The starting design was a 67-residue minibinder with three helices and a strongly acidic sequence, set against an SprT family zinc-dependent metalloprotease from the Terrabacteria group. It had no well-defined position on the target. All structures and binding effects here are computed, not measured, and may be mistaken.

Target: MAELKARAEVFNRQLFGGKLPLANVTFLPSAGVRQLGSVRTDAAKSAFVMRIARLLDGPAGDRPVDGSRFNLRDEVLVHELVHVEQFISAPDESPHGPWFRERMRSIGARPRACPTVQLEVRGKWLYRCPAGHEVTRLRRYGRRRVSCRRCDPRAYNPRHRLQLVGEITSAGGAE

Starting design: QDDDGYSFEYLLAFLLENFTPEEKKEIAKSMREMLEAMEEEAEDEEEDEEQLDDLEEMLMQLEKSAQ

Predicted starting complex, target first:
């Protein structure tokens, strides 16, 4: 996290005139890949929590982004920093509207990101509770204690523990 | 309703479109190592489990493309 904050401070000076309140930004690593970056703030726009995907510290983050002066790592970081600026200077603008797009363009980044590839799924793990309810997962549960939320939605309940049944192989997606 | 634009789908498309099969294998290896480290650090929270699940799916798609 110190490296992320230090990099953000460099960009603040170079691209934002030093005006972003980075002392009020909490930088957190993100464990997943659901979103590469995000930032949220309070109602007063006085404190910010920014999350950046840890994957970007690896080789994927070093690849240049087509149409941008940045690699993916820096592209995601400046994207979130523009949102911090937007929360402060243009809070009524749509998150990815004309203001945001023009700002990204002005710093040499992409105004929009558009995926073009369809996703495919190879296989899944099947779990079942004592009542027969089934859950499929792409990744096996490790040491985590998990139970059927249909049987007891409130908290982990060992009477309804999910047990691994086996792997479901995707034979061309037909099941 | 509006995501930040750098979503799971964006990352996967970026990986599939911008790397050779050999590079994809190297990235998948790095991602596998990261997945293992994150498993050791994971808290007992559903959101953490969903993030690890999404990473595993991305790995599977990337490895398939690298073949």
């Amino acid at each position: 996290m110190a490296e992320l904050k230090a990099r953000a401070e460099v960009f603040n000076r170079q691209l934002f005139g030093g005006k972003l309140p980075l002392a009020n930004v909490t930088f957190l690593p993100s464990a997943g890949v659901r979103q590469l970056g995000s930032v949220r703030t309070d109602a007063a726009k006085s404190a910010f929590v920014m999350r950046i995907a840890r994957l970007l510290d690896g080789p994927a983050g070093d690849r240049p982004v087509d149409g941008s002066r940045f690699n993916l790592r820096d592209e995601v970081l400046v994207h979130e920093l523009v949102h911090v600026e937007q929360f402060i200077s243009a809070p009524d603008e749509s998150p990815h509207g004309p203001w945001f797009r023009e700002r990204m363009r002005s710093i040499g980044a992409r105004p929009r990101a558009c995926p073009t590839v369809q996703l495919e799924v190879r296989g899944k793990w099947l779990y079942r509770c004592p009542a027969g309810h089934e859950v499929t997962r792409l990744r096996r549960y490790g040491r985590r204690r998990v139970s059927c939320r249909r049987c007891d939605p409130r908290a982990y309940n060992p009477r309804h523990r999910l047990q691994l049944v086996g792997e479901i192989t995707s034979a061309g997606g037909a099941e | 309703q509006d995501d930040d634009g750098y979503s799971f789908e964006y990352l996967l498309a970026f990986l599939l479109e911008n790397f050779t099969p050999e590079e994809k294998k190297e990235i998948a290896k790095s991602m596998r190592e990261m997945l293992e480290a994150m498993e050791e650090e994971a808290e007992d929270e559903e959101e953490d489990e969903e993030q690890l699940d999404d990473l595993e799916e991305m790995l599977m798609q990337l490895e398939k493309s690298a073949q």

## Design 1

D53Q/M58Q, both in the binder's third helix, ranked lower than the start. The pair removed a negative charge and made a hydrophobic side chain polar. Neither version docked reliably, so no particular contact could be blamed.

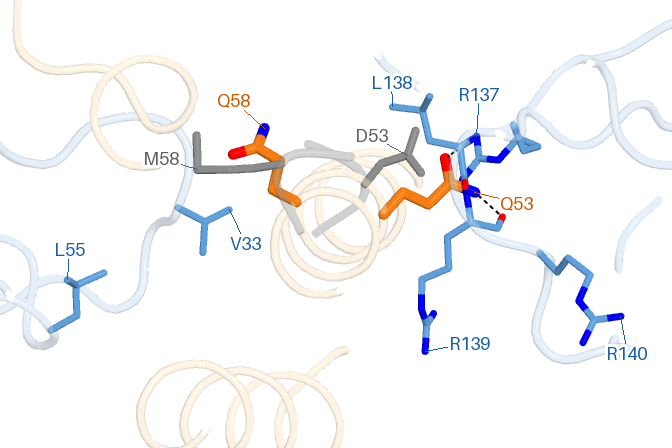
D53Q/M58Q with target V33, L55 and R137 to R140; old side chains are gray, new ones orange and target residues blue. Throughout, dashed lines are the polar contacts of just the one model drawn; a bond that most other predictions lack is treated as absent in the text.

## Design 2

With L16F/E57W, predicted binding was weaker than for the start. Aromatic rings in the first and third helices offered more surface to bury, but the binder's placement remained uncertain.

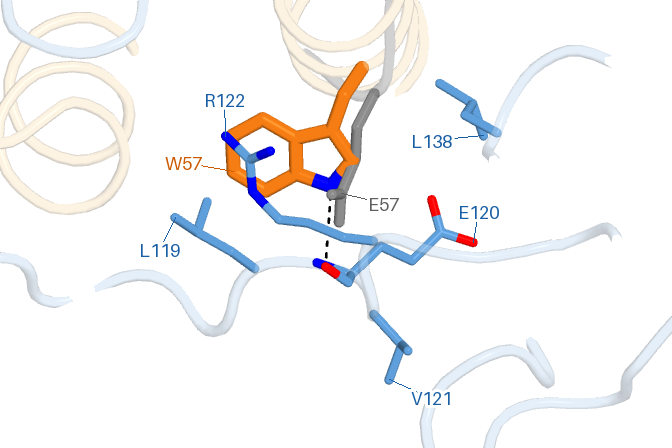
E57W with target L119, V121, R122 and L138.

## Design 3

L11F/D54E left the ranking about where it was. The substitutions enlarged a hydrophobic residue in the first helix and lengthened an acid in the third, each keeping its character. The binder was still unsettled, and neither was retained.

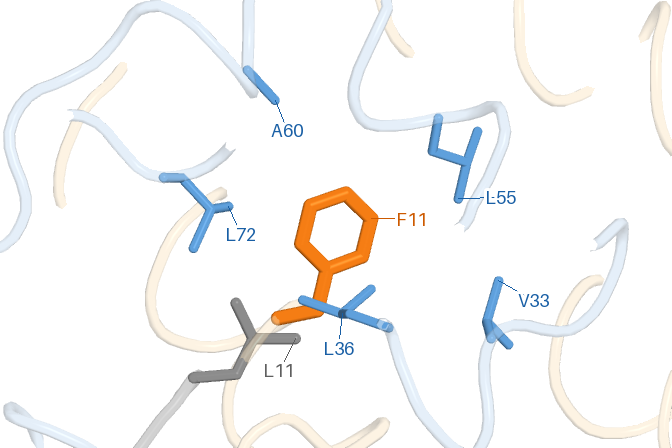
L11F with target V33, L36, L55, A60 and L72.

## Design 4

L11V/L12I/E50N came out behind the start in the prediction. Two first-helix leucines became beta-branched residues, which generally suit helices less well, and the third helix lost an acid. Either might have mattered, but there was no trustworthy interface to inspect.

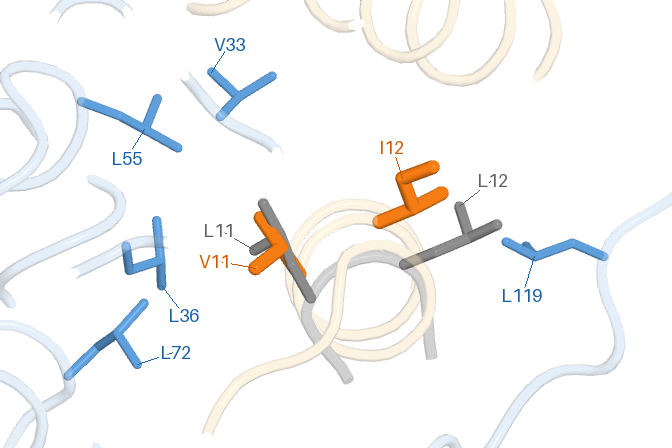
L11V/L12I with target V33, L36, L55, L72 and L119.

## Design 5

The predicted effect of E9W/L16K/E63W was negative. Tryptophans replaced acids in the first and third helices, and a first-helix leucine became charged. With the docking still unresolved, contacts could not explain the decline.

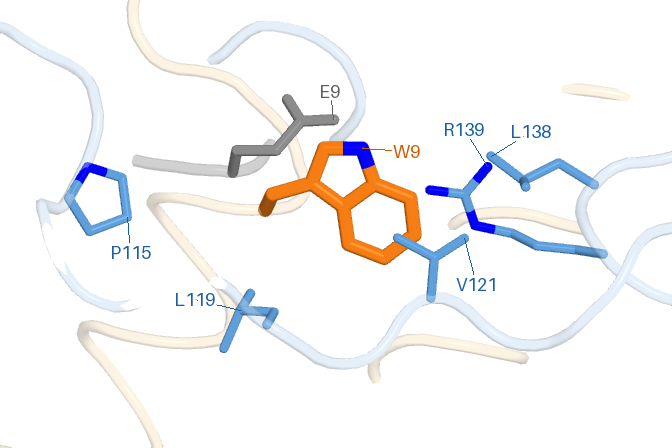
E9W with target P115, L119, V121, L138 and R139.

## Design 6

E9L/L11S/N18M also ranked below the start. It redistributed hydrophobic surface along the first helix, adding it at 9 and 18 and removing it at 11, without producing a dependable binding mode.

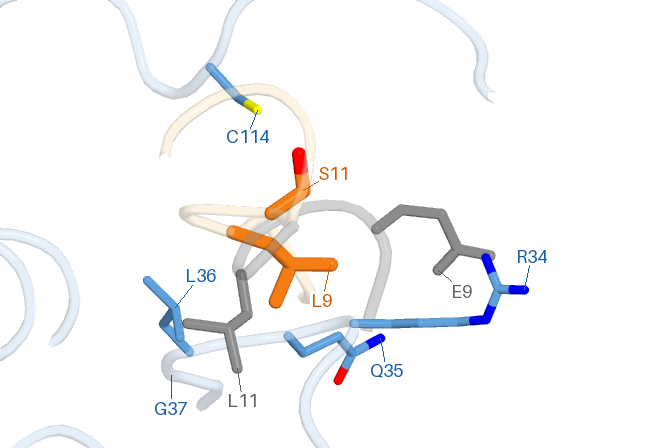
E9L/L11S with target R34 to G37 and C114, the old binder overlaid on the new pose.

## Design 7

F14Q/E45D weakened predicted binding. The first helix lost an aromatic ring, and an acid in the loop before the third helix was shortened. Giving up hydrophobic surface may have been the cost, though the placement was too uncertain to say.

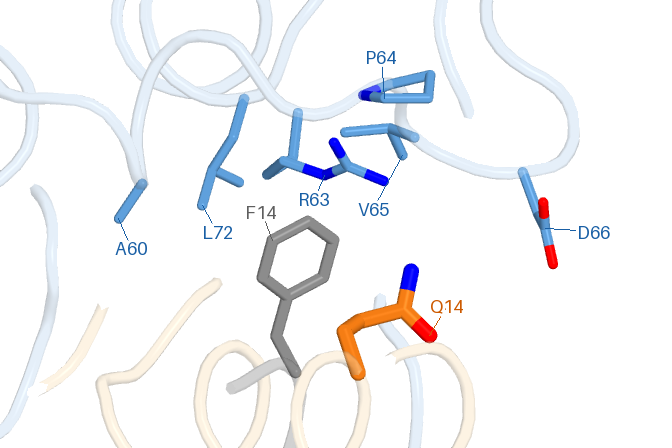
F14Q with target A60, R63 to D66 and L72.

## Design 8

L12I/E43L/E57G made little difference to the prediction. It swapped leucine for its isomer in the first helix and removed acids from a loop and the third helix. No clear pose emerged, and the start remained the best design so far.

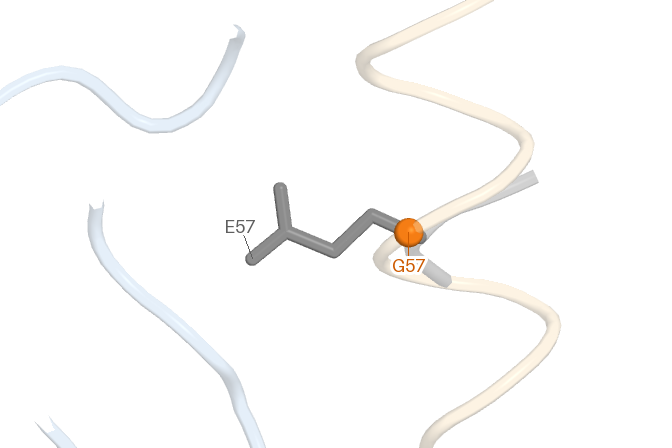
E57G with the old binder overlaid on the new pose and no target residue close enough to draw.

## Design 9

S30Y/M38H, both in the second helix, came out ahead of the start in the prediction, and the binder now had a defined position. Its Y30 lay against target L55, G58 and P59 and hydrogen-bonded to the backbone of target R54, while its H38 rested on target A31.

Tyrosine plausibly suited this patch because its ring can cover glycine and proline while its hydroxyl reaches a backbone partner far beyond serine's range. The substitutions were not tested apart, and both were carried forward.

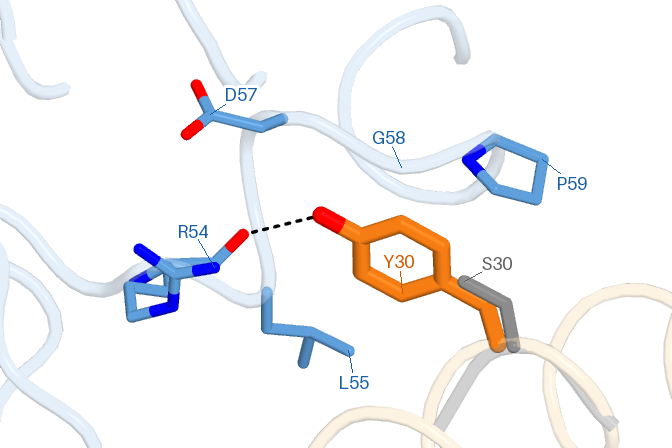
S30Y with target R54, L55 and D57 to P59, the old binder overlaid on the new pose.

## Design 10

Adding D53E/E57L in the third helix strengthened predicted binding again. Binder D53 had lacked a lasting partner, whereas the longer E53 lay along target R137 and L138, formed a salt bridge with R137 and hydrogen-bonded to the backbone of L138 and R139. Binder E57 had leaned on target R139; leucine instead met target V121 and L138, a natural hydrophobic match.

Elsewhere, binder E23, E39 and D44 gained salt bridges to target R63, R139 and R143, respectively, while binder A13 lost target L119 and binder N18 lost R63. The gain may thus reflect a broader reseating. This became the best design so far.

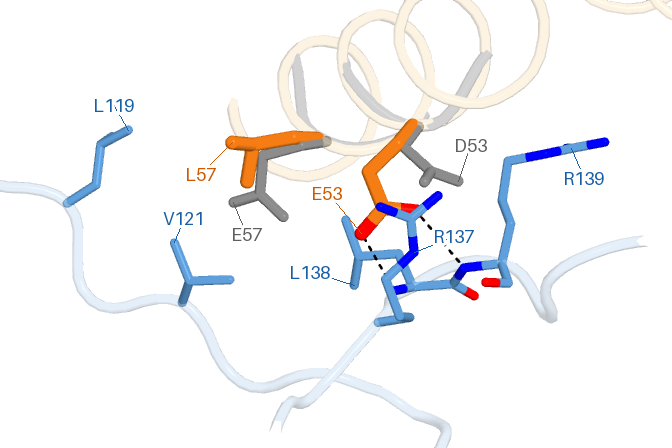
D53E/E57L with target L119, V121 and R137 to R139, the old binder overlaid on the new pose.

## Design 11

Q1E/E50Y ranked far lower than design 10. At the binder's N-terminus, Q1 had made a backbone-to-backbone hydrogen bond with target V39, but E1 held no persistent contact. In the third helix, E50 had formed a salt bridge with target R137, which neutral tyrosine could not replace; it only grazed target R149.

Binder D44 also lost its bridge to target R143, and binder L52 and E53 lost contacts with target R139. Both the terminus and the acidic stretch appeared to loosen.

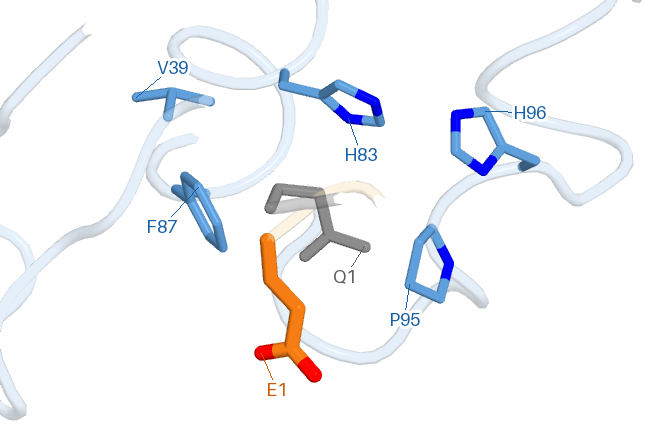
Q1E with target V39, H83, F87, P95 and H96.

## Design 12

F19Y/A37E/Q51N had a large negative predicted effect. The contacts did little to explain it. In the loop after the first helix, Y19 kept phenylalanine's contact with target R63 and exchanged packing on target A60 for hydrogen bonds to the P59 and A60 backbone. In the second helix, E37 bridged to target R54 where alanine had no partner, and binder F14 gained target P64. In the third, N51 kept target G32 but lost A31.

New polar bonds must repay the cost of shedding water, and perhaps these did not.

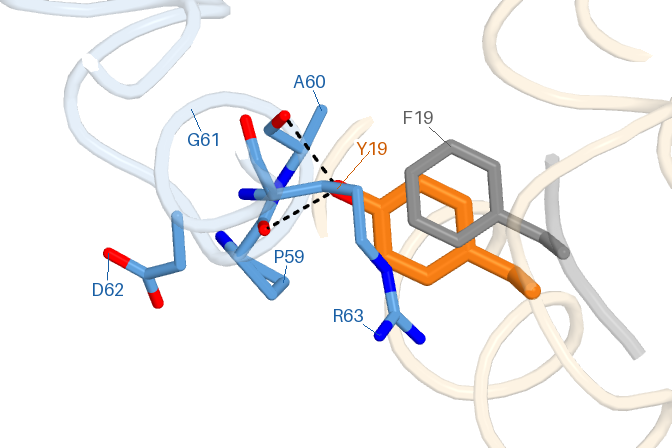
F19Y with target P59 to R63.

## Design 13

E9R/Q51N ranked about level with design 10. In the first helix, E9 had only brushed target P115 and V117, whereas R9 hydrogen-bonded to target T116. Binder N51 kept both of glutamine's partners, target A31 and G32. Binder D4 gained a backbone hydrogen bond to target A113, and binder E49 settled against target R144.

The extra contacts brought no net benefit, and the pair was dropped. The result hinted that Q51N was not the main problem in design 12, unless E9R compensated here.

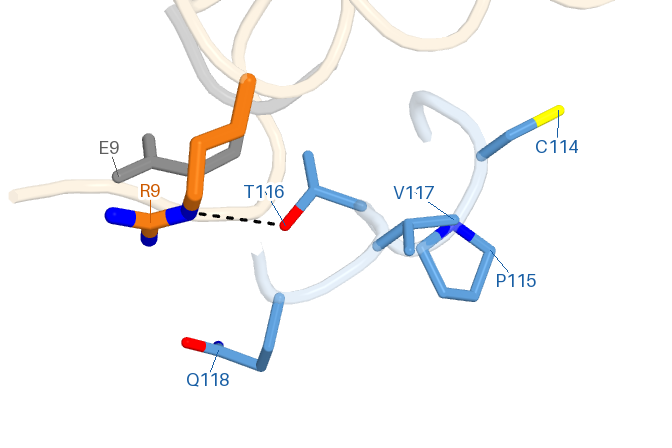
E9R with target C114 to Q118.

## Design 14

Predicted binding was weaker with F14Y/E49N than with design 10. In the first helix, Y14 kept phenylalanine's contacts with target R63 and L72, reached target A60 and hydrogen-bonded to the A60 and R63 backbone. Binder L15 also gained A60.

In the third helix, E49 had bridged to target R144 and hydrogen-bonded to the backbone of target G142. N49 traded these for contact with target Y141 and a backbone hydrogen bond to target R137, and the bridge from binder D44 to target R143 disappeared. The lost charge pairs may have outweighed the additions, although the hydroxyl at 14 could also have been a liability.

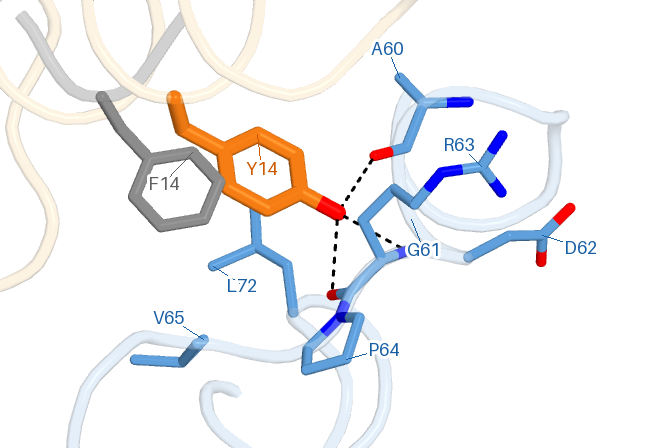
F14Y with target A60 to V65 and L72.

## Design 15

G5E/F8M/K64M ranked higher than design 10. In the first helix, M8 kept phenylalanine's contacts with target V33 and L119 and lay against target R34, though the backbone hydrogen bond to R34 was gone. In the N-terminal loop, E5 reached target H96 where glycine had no partner, but sat near the like-charged target E80. Neither K64 nor M64, in the third helix, engaged the target.

Binder E9 gained target L119, which binder Q61 left for a hydrogen bond to the backbone of target E120, and binder M58 lost target V33. Flexible methionine may have let the helices settle better, but the mixed contacts singled out no cause. All three substitutions were carried forward.

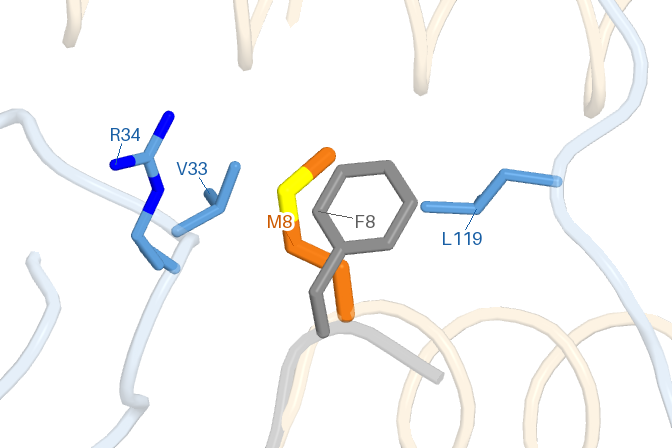
F8M with target V33, R34 and L119.

## Design 16

E49N/E50Y came out behind design 15 in the prediction. These third-helix residues still touched the target, N49 at Y141 and Y50 at R137, but the salt bridges to target R144 and R137 and the hydrogen bond to the G142 backbone were lost. Binder E46, E53 and E56 also gave up contacts, with target R144, the R139 backbone and L138, respectively.

Every design that neutralized E49 or E50 ranked lower, suggesting that this arginine-rich surface needed acidic partners, although neither substitution was tested alone.

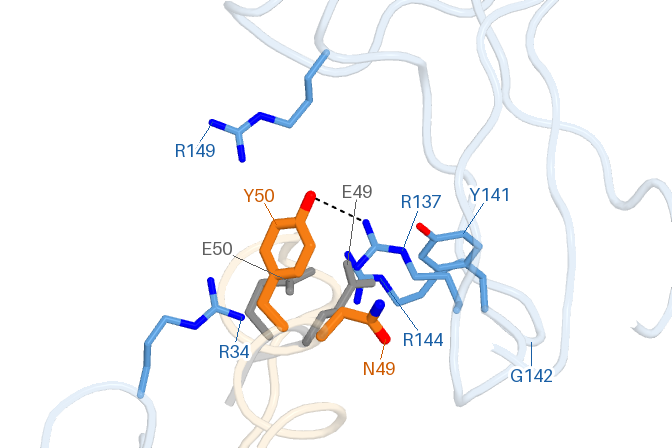
E49N/E50Y with target R34, R137, Y141, G142, R144 and R149.

## What the target favors

Design 15 was the best overall, combining G5E/F8M/S30Y/M38H/D53E/E57L/K64M. It ranked far above the start and had a confidently predicted interface.

Final design: QDDDEYSMEYLLAFLLENFTPEEKKEIAKYMREMLEAHEEEAEDEEEDEEQLEDLELMLMQLEMSAQ

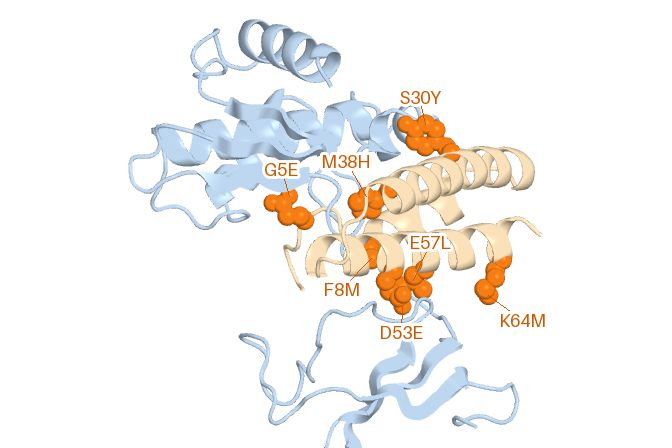
The whole final complex, with the target pale blue, the binder pale orange and side chains that differ from the start as orange spheres.

The predictions favored acids facing the target's arginines: binder E50 and E53 for R137, E39 and E56 for R139, E49 for R144, E46 for R149, E54's position, held by aspartate, for R34, and E23 for R63. Alongside these, they favored hydrophobic side chains, with binder M8, L11, L12 and L57 covering target V33, L36, V117, L119, V121 and L138 between them.

Aromatic residues supplied further anchors. Binder Y30 covered target L55, G58 and P59, and binder F14 and F19 met the surface around target R63. Binder Y6, never varied, paired with the backbone of target L36 and contacted target E75, V76 and H79.

The predictions argued against neutralizing binder positions 49 and 50, and gave no support to tyrosine at 14 or 19 or to smaller residues at 11. Since substitutions always came in groups, these remain inferences. Overall, the models favored keeping charge pairs beside well-fitted hydrophobic patches, and extra hydrogen bonds were no guarantee of a higher rank.